Mutations in an antibody Fv modelled against a Streptomyces TrkA C-terminal domain-containing protein

Target sequence: MARCAGFDYALVRTVAPDLVTSIPLGRGQVRSKYGVTVVGIERPGEDFTYATAETVVQKGVVIVVTGKTHAVETFAELS

Starting Fv sequence: VH: QVQLKESGPDLVQPSQTLSLTCTVSGFSLKRNGVHWVRQPPGKGLEWVGTLNIAGDTYYNSALKSRLSISRDTSKNQVFLKLSSLETEDTAMYYCTREDLRSASFGTMDYWGQGTSVTVSS VL: DIQMTQTTSSLSASLGDRVTFSCRASQDIDDYLNWYQQKPDGTVKLLIFYADSLESGVPSRFSGSGSGTDYSLTIANLEQEDFATYFCQQDKTPPVTFGSGTKLEIK

Here is the predicted structure of the unmutated complex.
């Protein structure tokens, strides 16, 4: 977990919770519901790519999320 | 266990500001979001707004210009303020908990008992 | 906004009956449909989420079905506590919206 000094924010790699897989990220309302932003995705055998609202995350894929530390921690515990 | 309880005045005048408090127990406001939902007499339910676990707010566009939702996580309280009241704001007001198990935004797994608010001269 | 329509405002039924409530969305909501029960005293509880998933503690005589724009709630073997108002609600697209409700009355 990476944190900015003097701010209660984190940047974390986590396996995507099943709840957010198989639909476009914009439709899952991740930011509205969990208070986190999905910045990127790491698919097996591929380089990091930035996420968009149209990005679909497959089950078992690693995502990079940012937000307030407690929100990121709560989100990571869903998986 | 999980409980939400609304409190505030039962009678207010037009043009005044409504102030309601939702007191929660059995969960943390840092781990579950809270919605406000209202029901005018004899009518259906209307979503008012939401405060998510990060403290971000989302408002019904019809009410947005008059609406403020905030929280005090240390007191387990969520606040609703609705300014420039009209008689059409008369309703039962509920606070509800956002269900984390759903991928969607708006599944309300626990409801408060509701508080009745009448806006009248 | 997605409009939720419950065209029947009230239903009458007897204890032990099977009843079905209908709900229609103005566009495809991909099973993002919840059902709530509101008792006469105003208390509300979640019954069904994601179209057909039963909330913990809700009796198995309650079931949900449907897809796309058309959804139903069914209560088998009605009991006294089931006489209440039932609301559908979509949570696919903000703002979340509710149907107008169908009141179940004892015949």
């Amino acid at each position: 977990m990476a944190r900015c000094a003097g701010f209660d924010y984190a940047l974390v790699r986590t396996v995507a919770p099943d709840l957010v897989t198989s639909i476009p990220l914009g439709r899952g309302q991740v930011r509205s519901k969990y208070g986190v932003t999905v910045v990127g995705i790491e698919r097996p055998g591929e380089d990091f790519t930035y996420a968009t609202a149209e990005t679909v995350v497959q089950k078992g894929v690693v995502i990079v999320v940012t937000g307030k530390t407690h929100a990121v921690e709560t989100f990571a515990e869903l998986s | 266990q999980v409980q939400l309880k609304e409190s505030g005045p039962d009678l207010v005048q037009p043009s005044q500001t409504l102030s309601l408090t939702c007191t929660v127990s059995g969960f943390s406001l840092k781990r579950n979001g809270v919605h406000w939902v209202r029901q005018p007499p004899g009518k259906g339910l209307e979503w008012v707004g939401t405060l998510n676990i990060a403290g971000d707010t989302y408002y019904n566009s019809a009410l947005k210009s008059r609406l403020s939702i905030s929280r005090d996580t240390s007191k387990n309280q969520v606040f609703l303020k609705l300014s420039s009241l009209e008689t059409e704001d008369t309703a039962m007001y509920y606070c509800t908990r956002e269900d984390l198990r759903s991928a969607s935004f708006g599944t309300m797994d626990y409801w408060g008992q509701g508080t009745s608010v009448t806006v009248s001269s | 906004d997605i409009q939720m329509t419950q065209t029947t405002s009230s239903l009458s039924a007897s204890l032990g009956d099977r009843v079905t409530f209908s709900c229609r969305a103005s566009q495809d909501i991909d099973d993002y449909l919840n059902w709530y029960q509101q008792k006469p005293d105003g208390t509300v509880k979640l019954l069904i989420f994601y179209a057909d998933s039963l909330e913990s503690g809700v009796p198995s005589r309650f079931s949900g079905s449907g897809s796309g724009t058309d959804y139903s709630l069914t209560i088998a073997n009605l009991e006294q506590e089931d006489f209440a108002t039932y609301f559908c609600q979509q949570d696919k697209t903000p703002p979340v919206t509710f149907g107008s409700g169908t009141k179940l009355e004892i015949k």

The site comprised the target's helical residues Leu19, Val20, Arg27, Val30 to Tyr34, His70, Ala71, Thr74, Glu77 and Leu78, with Lys68 on a strand and Ile23, Gly28, Gln29 and Gly35 in loops. Binder residues carry the prefix H: (heavy chain) or L: (light chain) and are numbered sequentially along each chain; unprefixed residues belong to the target. All structures and binding changes were computed, and none was observed experimentally.

The first variant combined H:A54Q, H:L100Q and L:K92S. The backbone of H:Ala54 had hydrogen-bonded to Lys68, H:Leu100 had packed on and backbone-bonded to Tyr34, and L:Lys92 had backbone-bonded to Gln29 near the like charge of Arg27. With these mutations, the predicted hold on the target loosened greatly. No reliable pose emerged, so no single mutation could be blamed, and the starting design remained the running best.

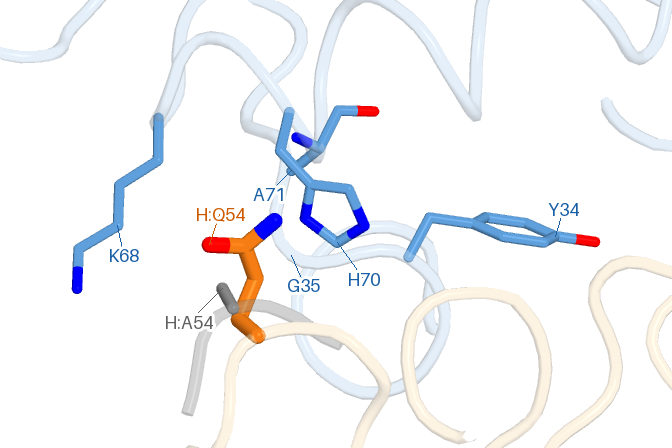
H:A54Q near Tyr34, Lys68 and His70, with the old side chain in gray, the new one in orange and target residues in blue. Only one of the repeated predictions is pictured each time, with dashes for its possible hydrogen bonds; the text goes by what most predictions agree on, which may be fewer bonds.

L:P94S replaced a CDR-L3 proline that rested against Gln29. Predicted affinity held steady. Serine only grazed Gln29, suggesting that this packing contributed little, and the mutation was not kept.

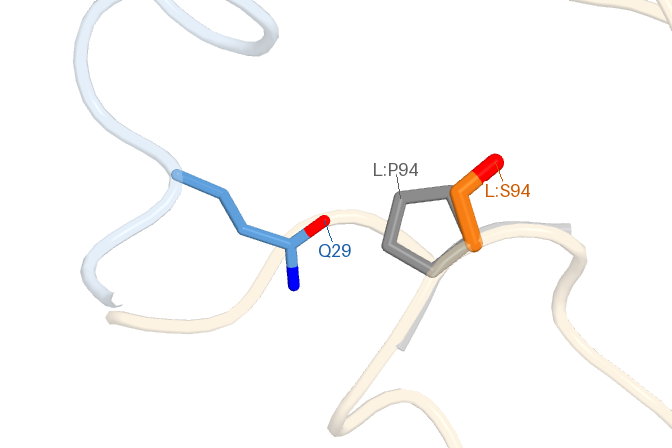
L:P94S beside Gln29.

H:Y58V shortened a CDR-H2 residue that packed on Ser32. The model expected binding to stay about the same. Valine still reached Ser32, so the aromatic ring seemed dispensable, although the backbone bond from H:Leu100 to Tyr34 was lost. Tyrosine was retained.

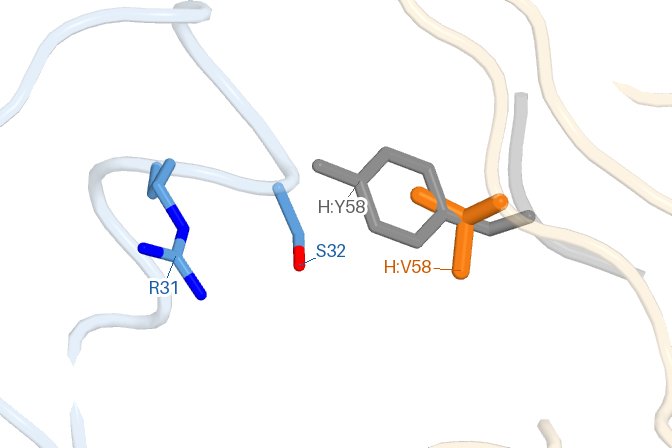
H:Y58V with Arg31 and Ser32.

H:K30T altered the CDR-H1 residue lying against His70. It made for an essentially unchanged binder in the prediction. Threonine also packed on His70, which apparently did not require a positive partner. The salt bridge from L:Asp30 to Arg27 and the packing of L:Pro94 disappeared without evident cost. The running best stood.

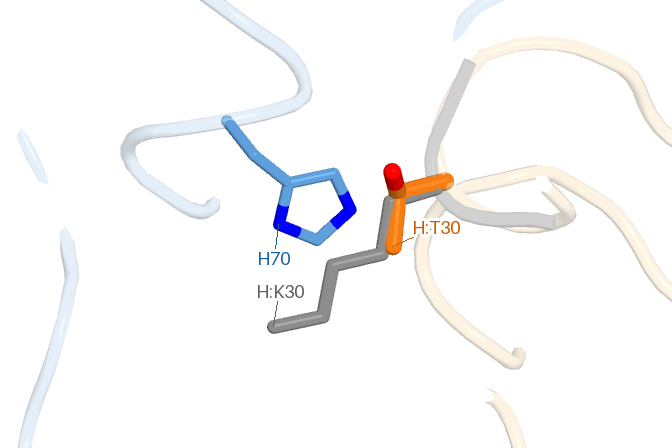
H:K30T beside His70.

H:N52G, H:E98Q and H:S102T were introduced together. H:Asn52 had hydrogen-bonded to the Ser32 backbone, H:Glu98 had formed a salt bridge with Lys33, and the H:Ser102 backbone had bonded to Lys33 and Tyr34. Computationally, this variant bound far less favorably than the running best and was discarded. It could not be placed with confidence. Removing polar partners of Ser32 and Lys33 was a plausible cause, but the mutations were not separated.

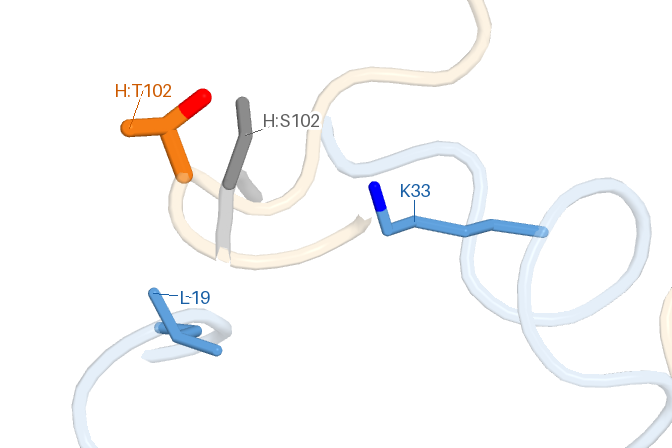
H:S102T, laid onto the earlier design's pose, with Leu19 and Lys33.

H:I53L changed a CDR-H2 residue that packed on Tyr34, Ala71 and Thr74 and backbone-bonded to His70. The modelled hold tightened, and this variant became the running best. Leucine kept the same partners, while H:Ser102 gained a hydrogen bond to Lys33. Moving the branch farther from the backbone may have let the side chain sit more comfortably in this largely nonpolar patch.

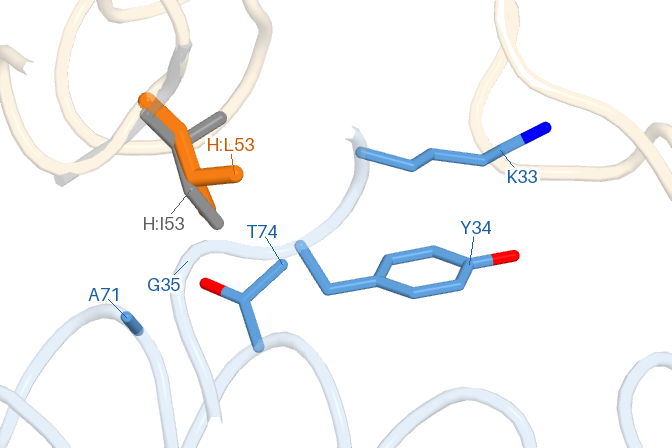
H:I53L among Tyr34, Ala71 and Thr74.

H:L100D put an acid in place of the CDR-H3 leucine that packed on and backbone-bonded to Tyr34. Computed affinity stayed level. Aspartate only brushed Tyr34 and Leu78, but H:Asp99 traded its backbone bond to Lys33 for a salt bridge, and H:Ser102 and H:Ala103 gained contacts with Tyr34 and Leu19, respectively. These adjustments may have offset the loss. Leucine stayed.

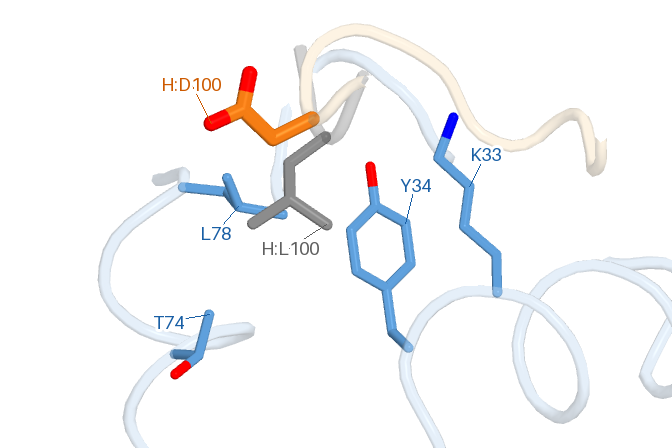
H:L100D near Lys33, Tyr34 and Leu78.

H:L53Q placed an amide where leucine packed on Tyr34, Ala71 and Thr74. The model expected binding to fall steeply, and the mutation was rejected. Glutamine hydrogen-bonded to the backbones of Tyr34 and Ala71 but no longer packed on Ala71. H:Leu100 also lost its packing on Tyr34, and H:Ser102 its added bond to Lys33. The new hydrogen bonds probably did not repay the cost of burying a polar group.

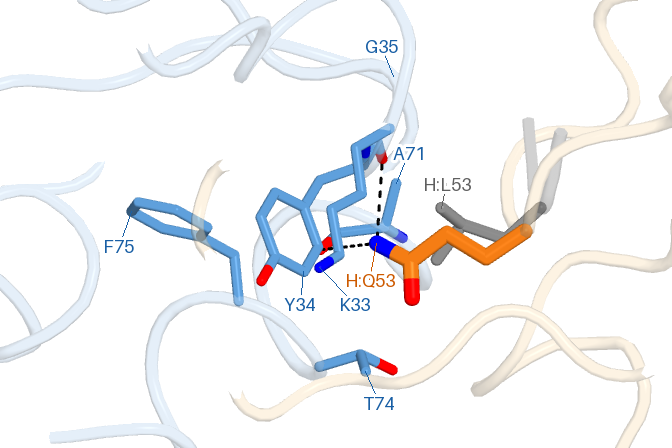
H:L53Q among Tyr34, Ala71, Thr74 and Phe75.

H:D99E lengthened a CDR-H3 acid whose backbone bonded to Lys33. It gave a binder predicted to be about as good as before and was not adopted at this point. Glutamate added a salt bridge to Lys33, and backbone bonds formed elsewhere, but H:Arg71 approached the like-charged Lys68 and H:Leu53 left Thr74. Gains and losses may have cancelled.

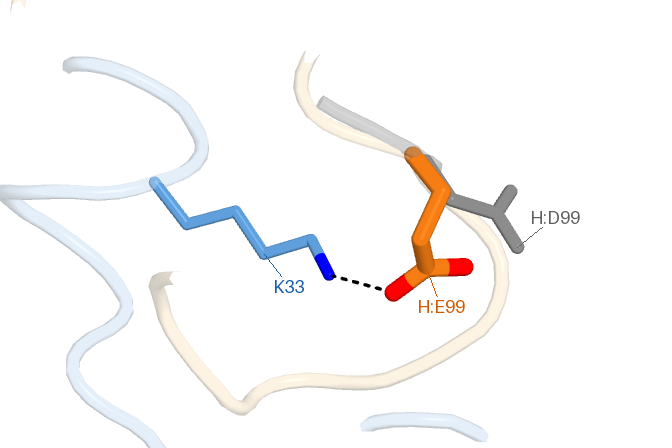
H:D99E beside Lys33.

H:L53P exchanged the leucine contacting Tyr34, His70, Ala71 and Thr74 for proline. In the model, this variant compared very unfavorably with the running best and was dropped. Proline retained only the packing on Tyr34 and lost the backbone bond to His70. New packing of H:Arg31 on Thr74 and H:Ala54 on Gly35 did not compensate. The short, rigid ring probably underfilled the patch and constrained the loop.

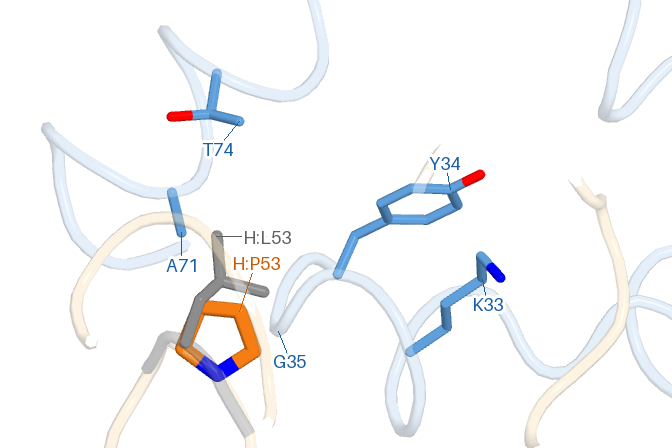
H:L53P with Tyr34, Gly35, Ala71 and Thr74.

H:K30R, H:A54L and H:Y58D changed residues that touched His70, Lys68 and Ser32, respectively. The predicted hold loosened sharply, leaving the running best in place. No trustworthy pose was obtained. As in the first variant, H:Ala54 had been enlarged, which hinted at limited room there, although other mutations accompanied it both times.

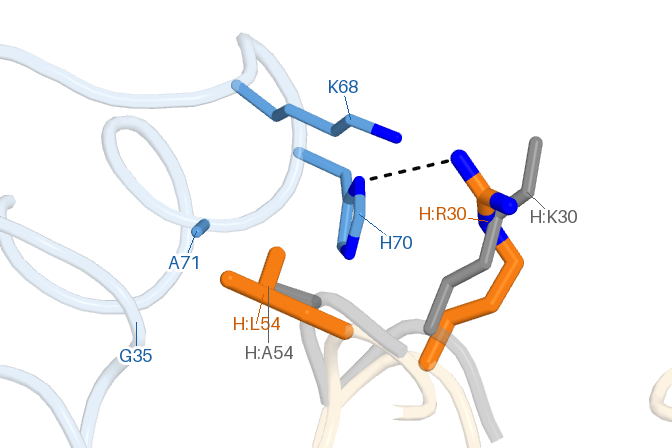
H:A54L and H:K30R near Lys68, His70 and Ala71.

H:D99E was next paired with H:F105L. H:Asp99 had backbone-bonded to Lys33, and H:Phe105 had packed on Gln29, Ser32 and Lys33. Predicted affinity rose, and both mutations were carried forward. H:Leu105 packed on Ser32 and Lys33 and backbone-bonded to Gln29, H:Glu99 kept only the backbone bond, and H:Leu100 reached Thr74 and Leu78. Because H:D99E alone had been neutral, the gain probably came from H:F105L or from the pairing; the smaller side chain may have let the loop settle closer.

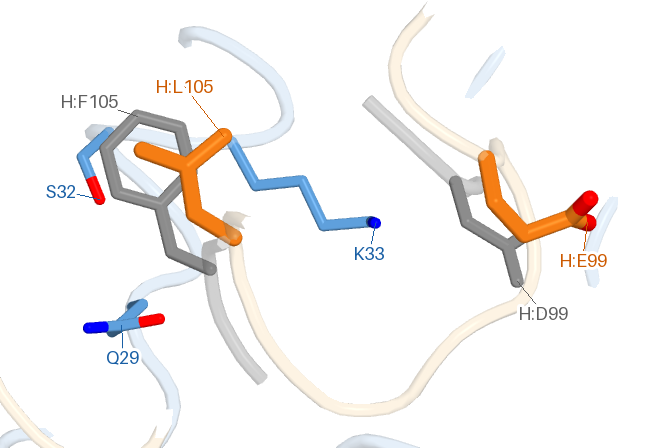
H:F105L and H:D99E with Gln29, Ser32 and Lys33.

H:S104Y, L:Y32R and L:K92D were then combined. H:Ser104 had backbone-bonded to Lys33, while L:Tyr32 and L:Lys92 only skimmed Ile23 and Gln29, respectively. The model expected binding to rise, and this variant became the running best. H:Tyr104 kept the backbone bond and packed on Ile23, Arg27 and Gly28. L:Asp92 formed a salt bridge with Arg27 and a backbone bond to Gln29, whereas L:Arg32 made no lasting contact. H:Glu98 and H:Glu99 engaged Lys33 more fully, although CDR-H3 withdrew from Thr74 and Leu78. Added aromatic packing and better charge pairing were both plausible reasons, but neither was isolated.

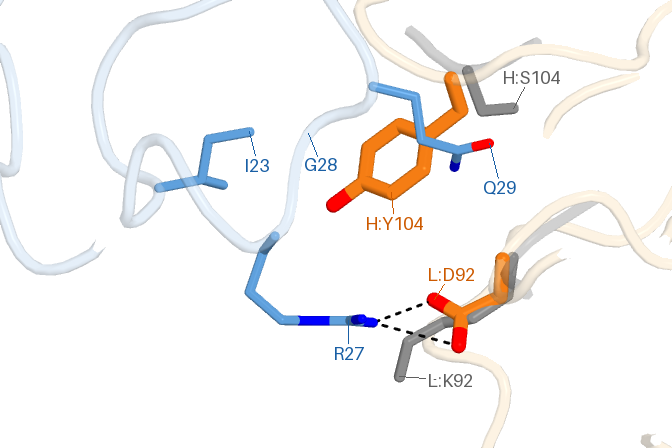
H:S104Y and L:K92D with Ile23, Arg27, Gly28 and Gln29.

H:A103I enlarged a CDR-H3 residue that packed on Leu19 and shared a backbone hydrogen bond with Gln29. It made for a binder of much the same predicted strength and was not kept. Isoleucine preserved these contacts and reached Val20, Ile23, Gly28 and Val30, while H:Tyr104 lost Ile23. The two side chains may have competed for one nonpolar surface, but the contacts did not fully explain the lack of gain.

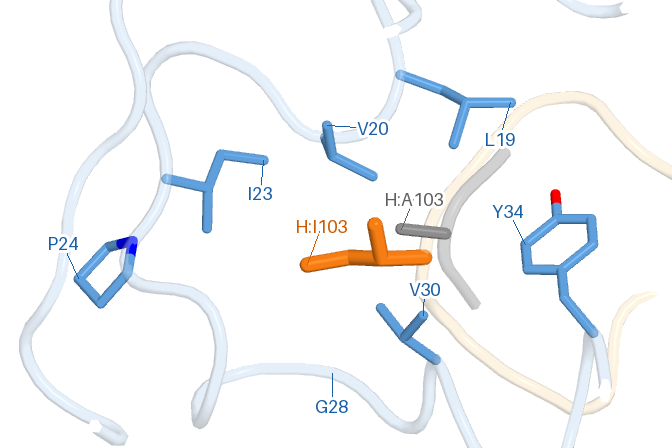
H:A103I among Leu19, Val20, Ile23 and Val30.

H:N52E, H:Y104F and L:P94N were tested together. H:Asn52 had packed on and hydrogen-bonded to Ser32, H:Tyr104 had covered Ile23, Arg27 and Gly28, and L:Pro94 had rested on Gln29. Computationally, the variant bound much less favorably than the running best and was set aside. Its pose was uncertain. Glutamate cannot donate a side-chain hydrogen bond to a backbone carbonyl as asparagine can, a possible cause that could not be separated from the other mutations.

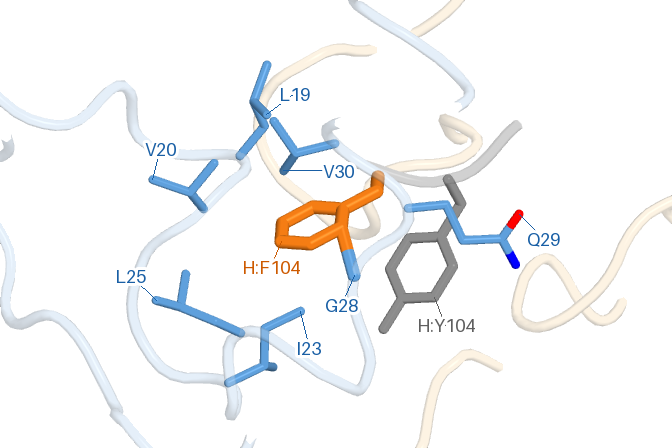
H:Y104F near Leu19, Ile23, Gly28 and Gln29.

H:L100P and H:L105I replaced the leucine that packed on and backbone-bonded to Tyr34 and the one that packed on Gln29, Ser32 and Lys33. The modelled hold loosened, and neither mutation was kept. H:Pro100 retained the backbone bond but not the packing, H:Ile105 kept its partners and added a backbone bond to Gln29, and H:Tyr104 lost Ile23 and Arg27. Since aspartate had been tolerated at position 100, a shift in loop shape seemed a likelier cause than lost Tyr34 packing alone.

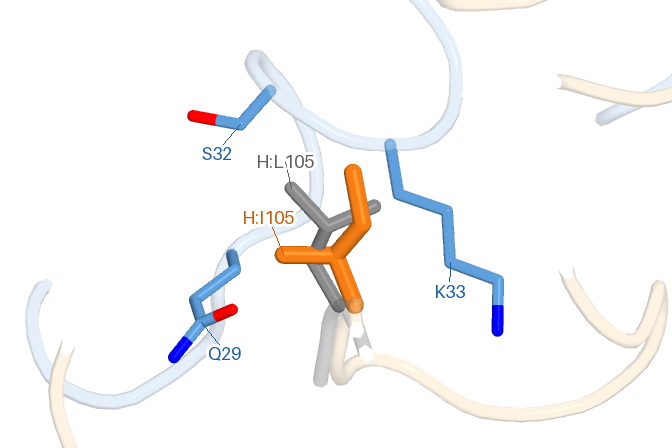
H:L105I with Gln29, Ser32 and Lys33.

The overall best design carried H:I53L, H:D99E, H:S104Y, H:F105L, L:Y32R and L:K92D. It was predicted to bind far better than the starting design, with a confidently modelled interface.

Final Fv sequence: VH: QVQLKESGPDLVQPSQTLSLTCTVSGFSLKRNGVHWVRQPPGKGLEWVGTLNLAGDTYYNSALKSRLSISRDTSKNQVFLKLSSLETEDTAMYYCTREELRSAYLGTMDYWGQGTSVTVSS VL: DIQMTQTTSSLSASLGDRVTFSCRASQDIDDRLNWYQQKPDGTVKLLIFYADSLESGVPSRFSGSGSGTDYSLTIANLEQEDFATYFCQQDDTPPVTFGSGTKLEIK

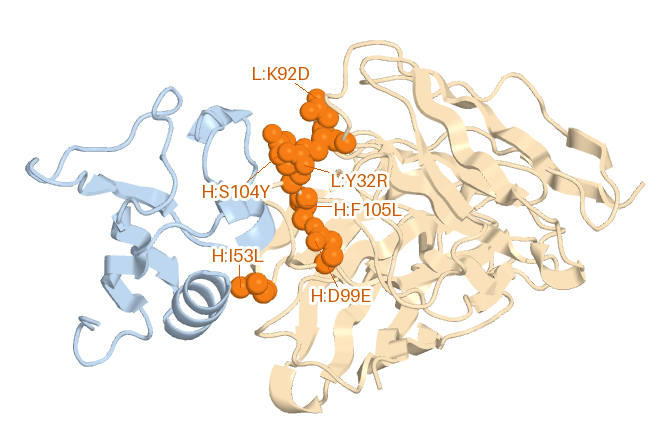
The final complex, with the target in pale blue, the binder in pale orange and side chains that differ from the start as orange spheres.

Overall, the predictions favored a binder that gripped the Gln29 to Tyr34 stretch with CDR-H3, using backbone hydrogen bonds and the acids H:Glu98 and H:Glu99 around Lys33. The clearest preference was for an aliphatic side chain at heavy position 53, against Tyr34 and Ala71, where leucine surpassed isoleucine. The favored combinations also placed H:Leu105 against Ser32 and Lys33, H:Tyr104 over Ile23 to Gly28, and L:Asp92 opposite Arg27. The salt bridge from H:Arg31 to Glu77 was present in both the starting and final designs but was not tested. Heavy positions 30, 58, 100 and 103 and light position 94 each tolerated a substitution without predicted gain. The predictions argued against glutamine or proline at heavy position 53 and, less certainly because the mutations came in groups, against replacing H:Asn52 or H:Glu98, enlarging H:Ala54, or pairing H:Pro100 with H:Ile105.